# Nanobody substitutions at the surface of HigB

The surface that this nanobody covers on the bacterial endoribonuclease HigB comprises a loop and strand near the N-terminus and two helical stretches. It mixes charged side chains with aromatic and aliphatic ones.

HigB sequence: MEVRLSDMELRFKSKGLKCLYDGEPGGVPSEMVGKLKKLLFALENAETLEQLRKFPGWKLHPLKGGSKDWWSLTVTGNWRLVFRYHEGTNTATGLDLIDYH

Starting nanobody: QVQLVESGGGLVQAGGSLRLSCAASGFTVSRRALAWFRRAPGKEREFVAAISDSGDTPYYTDSVKGRFTISRDHAKNTVSLQMNSLRPEDTAVYYCARISLLVPPYDPDITKYWGQGTRVTVSA

Folding the sequences together gives this model.
Amino acid sequence: MEVRLSDMELRFKSKGLKCLYDGEPGGVPSEMVGKLKKLLFALENAETLEQLRKFPGWKLHPLKGGSKDWWSLTVTGNWRLVFRYHEGTNTATGLDLIDYH
Amino acid sequence: QVQLVESGGGLVQAGGSLRLSCAASGFTVSRRALAWFRRAPGKEREFVAAISDSGDTPYYTDSVKGRFTISRDHAKNTVSLQMNSLRPEDTAVYYCARISLLVPPYDPDITKYWGQGTRVTVSA
């Protein structure tokens, strides 16, 4: 029996990402809008974070020093979507867009 | 369990007003985008209006802009649609839905959580 009452809740650090989630893309680099929409859509519909591993190009992995449950998904180039994941509530917090240059 | 229940439909003369309400349970309306869709006889469901997550940013299809207002009541966990200056072409069953604003247009085929609908009839 599949239960869909535990969709992932998303909480944002980046104002630009929050605006994109609300349908207003102007706060993120325009070339990343399409990929960020796909990443956020997959996150909000995930029942577990591990479901994102079926997308190998997104390279879901914990961040180094990650005793604090921080995770990374690849956006493009050196850009990453990072967040802290709370398994007990199925919640991603601190969603932020980081450039590793 | 997510449930959405619409109310407030009825018969009204053209130029009149109605206020639809959608009671949500199984989630907090402040944490998801919500929308109204409608289905006229012989037509598919079409997007009418949406309201964003906690930002309270409304979106409307062109034919209802300036006449309809979507709003959210966090204390009652409801979303409402105030419909003014009603026209016969607004006649439809109106549905409340939980949506994503990441996937425009607001496609009913990918929307999973719907109410049962409330009928609005606008007489000439």

All structures here, and all gains, losses and ties, are computed rather than measured. Residues are numbered sequentially along each chain, not by an antibody scheme. Each round makes one substitution in the parent, the best nanobody so far.

## 1. Serine 52 to phenylalanine

The starting design has no reliable pose, so the contacts of its Ser52, in the CDR2 loop, are unknown. What does phenylalanine do here?

Result: The variant is far more likely to bind, by the model, and becomes the parent. Phe52 makes no consistent contact with HigB, so the contacts do not explain the gain.

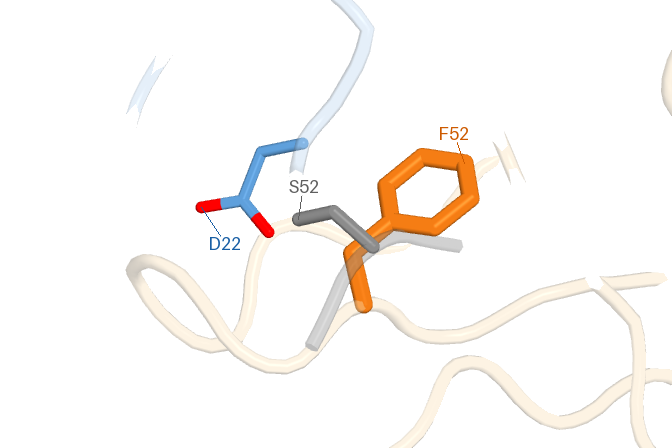
Serine 52 (gray) to phenylalanine (orange), with HigB's Asp22 (blue). The close-ups each come from a single predicted structure, whose polar contacts are dashed; the text goes by what most predictions agree on, which may be fewer bonds.

## 2. Serine 54 to glycine

Ser54 in CDR2 rests against HigB's Asp22. What happens when glycine removes its side chain?

Result: Computed binding goes down sharply, and Ser54 stays. The variant has no dependable pose, perhaps because glycine both loses the contact and loosens the loop.

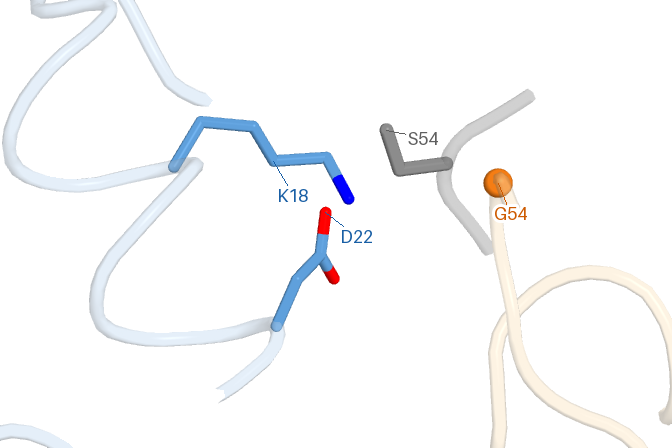
Serine 54 to glycine, with HigB's Lys18 and Asp22.

## 3. Threonine 28 to asparagine

Thr28 in CDR1 hydrogen-bonds to HigB's Glu9. How does an amide compare with its hydroxyl?

Result: Asparagine scores above the parent and is carried forward. It keeps the hydrogen bond, while the nanobody's Arg31 gains a salt bridge to the same glutamate. That added pairing may account for the improvement.

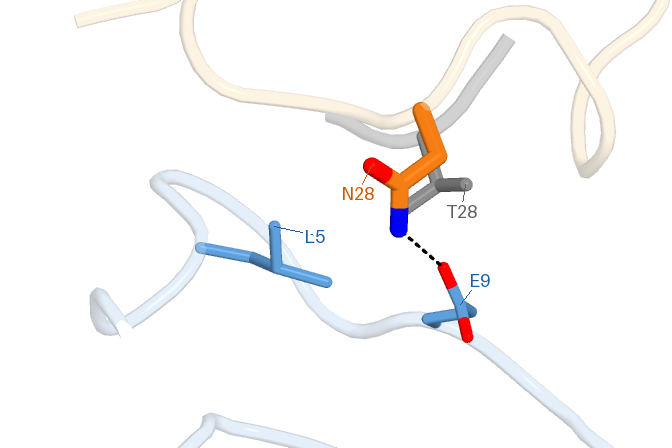
Threonine 28 to asparagine, with HigB's Leu5 and Glu9.

## 4. Arginine 31 to threonine

Arg31 in CDR1 lies against HigB's Glu9 and Arg11, forming a salt bridge with the first and sitting near the like charge of the second. It also hydrogen-bonds to the backbone of HigB's Leu10. How does threonine fare?

Result: The variant is expected to be a weaker binder and is dropped. Thr31 touches and hydrogen-bonds to Glu9 alone, so it is probably too short to span this strand of the target.

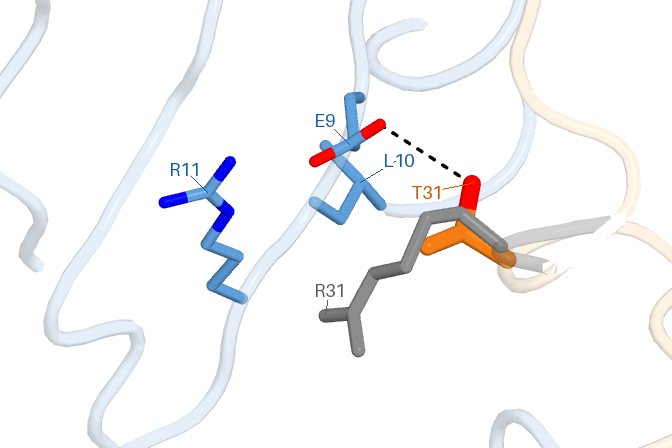
Arginine 31 to threonine, with HigB's Glu9, Leu10 and Arg11.

## 5. Arginine 32 to isoleucine

Arg32 in CDR1 forms salt bridges with HigB's Asp7 and Glu44, leans on the latter, and hydrogen-bonds to the target backbone at Met8 and Glu44. What follows from putting isoleucine here?

Result: The substitution is predicted to destabilize the complex greatly, and the parent stands. No clear pose emerges, plausibly because a hydrocarbon side chain supplies neither charge nor hydrogen bonds.

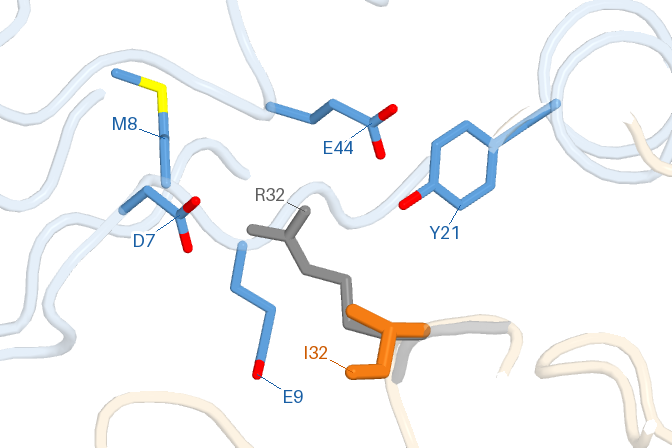
Arginine 32 to isoleucine, overlaid on the parent's pose, with HigB's Asp7, Met8 and Glu44.

## 6. Serine 100 to tyrosine

Ser100 in CDR3 sits against HigB's Phe41 and hydrogen-bonds to its Glu44. How does tyrosine, with a hydroxyl on an aromatic ring, compare?

Result: It scores far below the parent, which keeps serine. The model cannot place the variant reliably. The ring probably crowds the site and carries the hydroxyl past its partner.

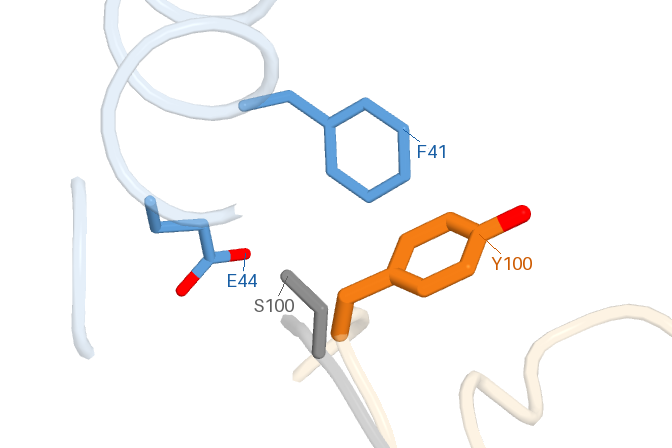
Serine 100 to tyrosine, overlaid on the parent's pose, with HigB's Phe41 and Glu44.

## 7. Arginine 98 to leucine

Arg98 in CDR3 makes a salt bridge with HigB's Asp7. What is the effect of leucine?

Result: By the model, this variant is far less likely to bind, and it is discarded. Its pose is uncertain, suggesting that the charge pair helps hold the nanobody in place.

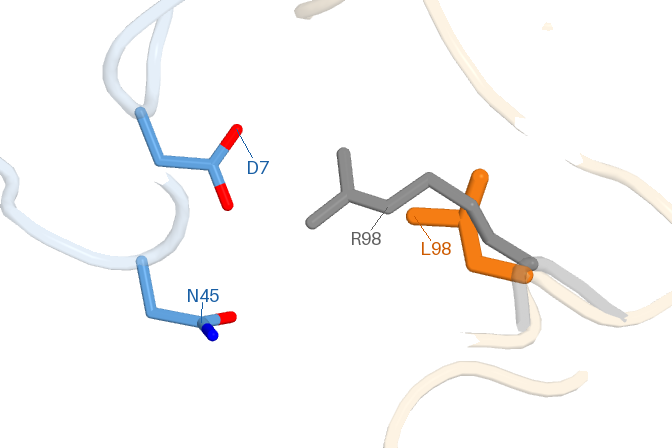
Arginine 98 to leucine, overlaid on the parent's pose, with HigB's Asp7 and Asn45.

## 8. Aspartate 53 to alanine

Asp53 in CDR2 forms a salt bridge with HigB's Lys18 and lies near the target's negatively charged Asp22. What does neutral alanine do?

Result: Computed binding goes up, making this the new parent. Ala53 nestles against HigB's Tyr21, and both its backbone and the neighboring Ser54 gain hydrogen bonds to HigB's Asp22. Relieving the repulsion between two carboxylates seems to be worth more than the lost salt bridge.

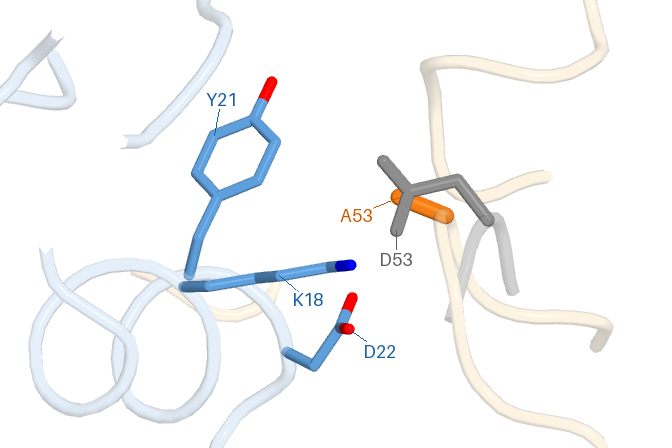
Aspartate 53 to alanine, with HigB's Lys18, Tyr21 and Asp22.

## 9. Arginine 32 to leucine

The parent's Arg32 still links HigB's Asp7, Met8 and Glu44. How does leucine fare in its place?

Result: A much weaker binder is expected, so arginine remains. The variant has no well-defined pose, probably because leucine, like isoleucine, offers these polar groups no partner.

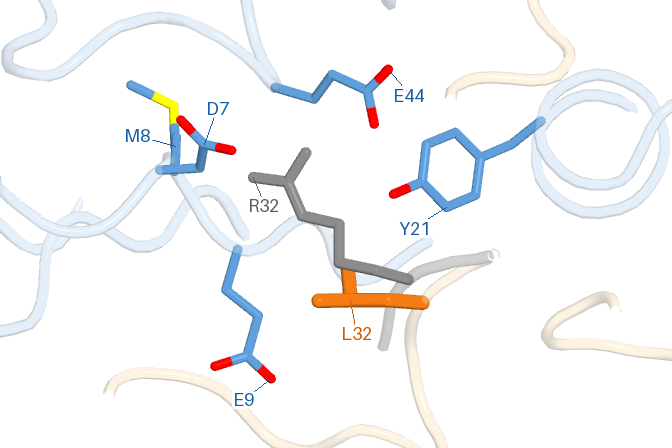
Arginine 32 to leucine, with HigB's Asp7, Met8 and Glu44.

## 10. Arginine 31 to tyrosine

The parent's Arg31 lies along HigB's Glu9 and Arg11, attracted to one charge and repelled by the other. What does tyrosine do here?

Result: The two designs score about level, and the parent is kept. Tyr31 contacts both target residues without a salt bridge, and the nanobody's Phe52 now meets HigB's Asp22. Taken with threonine's result, this suggests that reach matters more than charge at position 31.

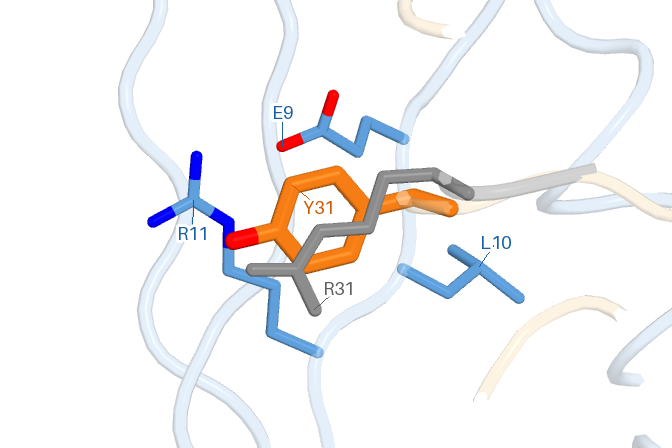
Arginine 31 to tyrosine, with HigB's Glu9, Leu10 and Arg11.

## 11. Leucine 102 to aspartate

Leu102 in CDR3 sits among HigB's Tyr21, Lys37, Leu40 and Phe41. What happens when aspartate brings a negative charge to this site?

Result: Computed binding falls steeply, and leucine stays. No credible pose is found. Stripping water from a carboxylate in this largely hydrophobic patch probably costs more than the nearby lysine could repay.

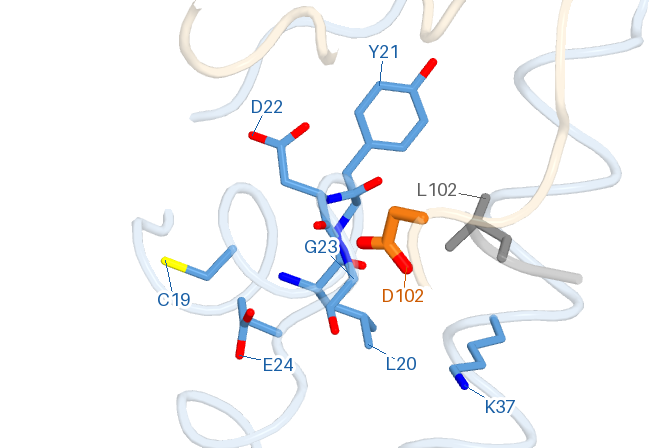
Leucine 102 to aspartate, overlaid on the parent's pose, with HigB's Tyr21, Asp22 and Lys37.

## 12. Glycine 55 to alanine

Gly55 in CDR2 only grazes HigB's Asp22. What does an added methyl group do?

Result: Computed binding is essentially unchanged, and the parent keeps glycine. The Ala55 backbone hydrogen-bonds to that aspartate, but the bond apparently brings little net benefit.

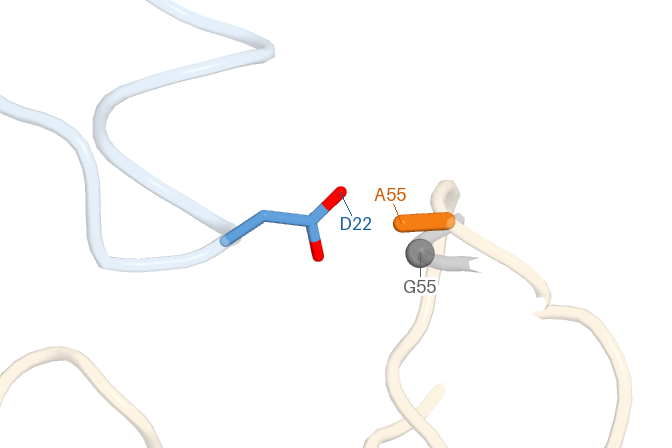
Glycine 55 to alanine, with HigB's Asp22.

## 13. Leucine 102 to phenylalanine

The parent's Leu102 touches the rings of HigB's Tyr21 and Phe41, along with Lys37 and Leu40. How does an aromatic side chain fare among them?

Result: The variant scores far below the parent and is set aside. It lacks a settled pose. Phenylalanine is also hydrophobic, so its larger, flatter shape is the likely problem.

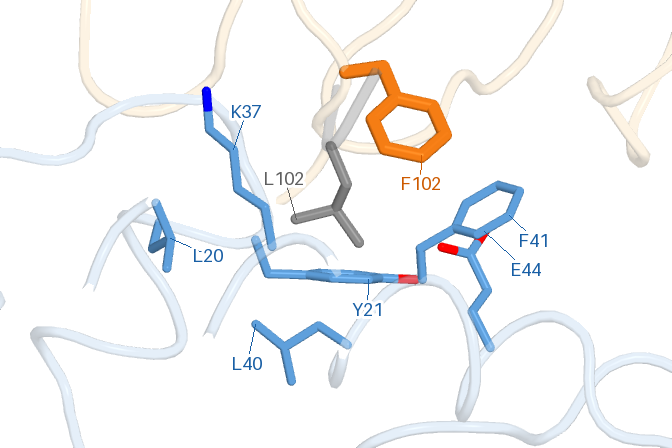
Leucine 102 to phenylalanine, with HigB's Tyr21, Lys37, Leu40 and Phe41.

## 14. Arginine 98 to tyrosine

The parent's Arg98 pairs with HigB's Asp7. How does tyrosine, a neutral hydrogen-bond donor, compare?

Result: A large destabilization of the complex is predicted, and arginine is retained. As with leucine, the pose becomes uncertain, which points to a need for positive charge here.

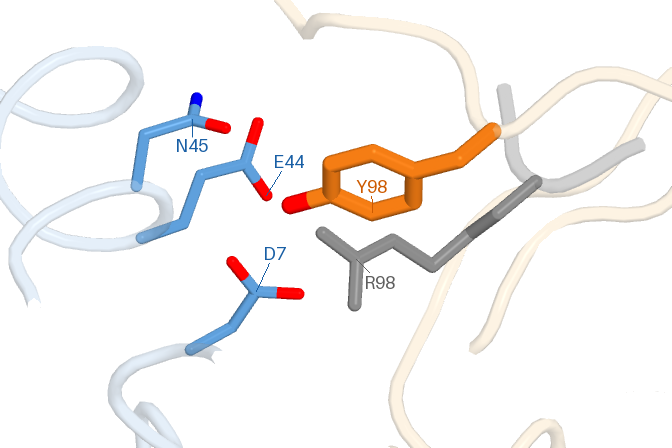
Arginine 98 to tyrosine, with HigB's Asp7, Glu44 and Asn45.

## 15. Arginine 32 to tyrosine

The parent's Arg32 engages HigB's Asp7 and Glu44 and the nearby target backbone. What does the long, polar side chain of tyrosine do there?

Result: The model finds binding far less likely and gives no trustworthy pose, so the parent stands. A hydroxyl presumably cannot replace a charged guanidinium group that donates hydrogen bonds in several directions.

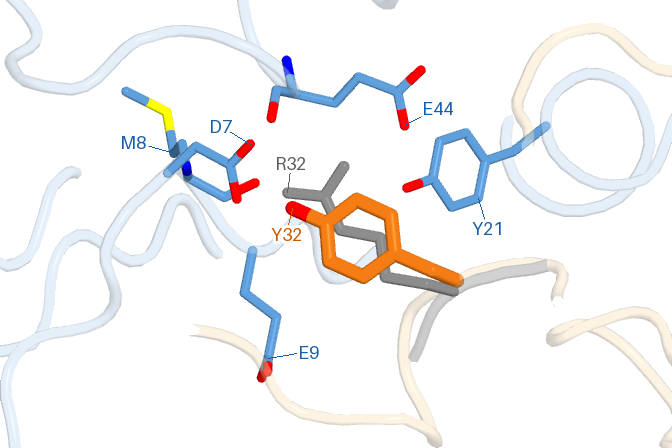
Arginine 32 to tyrosine, overlaid on the parent's pose, with HigB's Asp7, Met8 and Glu44.

## 16. Leucine 102 to tyrosine

The parent's Leu102 contacts HigB's Tyr21, Lys37, Leu40 and Phe41. What is the effect of a ring bearing a hydroxyl?

Result: The variant is expected to be a far weaker binder and is not kept. Its placement is unresolved, and as with phenylalanine, the ring probably fits poorly.

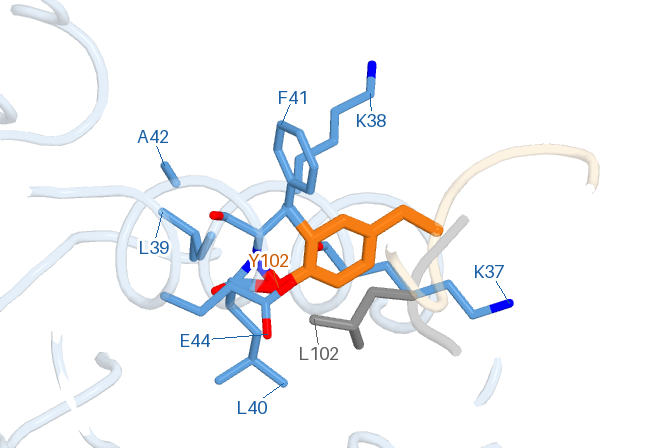
Leucine 102 to tyrosine, with HigB's Lys37, Leu40 and Phe41.

## The best design and what HigB wants

The best design combines serine 52 to phenylalanine, threonine 28 to asparagine and aspartate 53 to alanine. It scores far above the start, and its interface is predicted with confidence.

Final nanobody: QVQLVESGGGLVQAGGSLRLSCAASGFNVSRRALAWFRRAPGKEREFVAAIFASGDTPYYTDSVKGRFTISRDHAKNTVSLQMNSLRPEDTAVYYCARISLLVPPYDPDITKYWGQGTRVTVSA

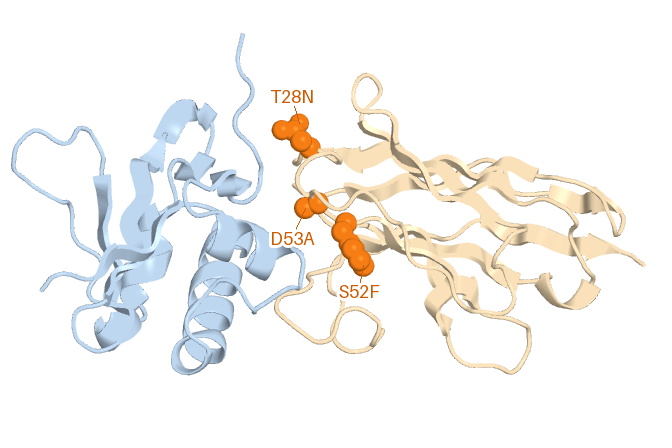
The final complex, with HigB pale blue, the nanobody pale orange and the side chains that differ from the start as orange spheres.

The predictions favor arginines at nanobody positions 32 and 98, both pairing with HigB's Asp7 and the first also with its Glu44. They favor leucine at 102 for the target's hydrophobic patch, and a small hydroxyl side chain at 100. The nanobody's Leu101 and Val103 add packing, though neither is varied here.

In CDR2, the preferred residues are neutral alanine at 53 and hydrogen-bonding serine at 54, both facing HigB's Asp22, plus phenylalanine at 52 for reasons the contacts leave open. In CDR1, asparagine suits 28, and 31 appears to need a long side chain, either arginine or tyrosine.

The predictions argue against removing the charge at 32 or 98, placing a bulky ring at 100 or 102, putting aspartate at 53 or 102, and shortening the side chain at 31 or 54.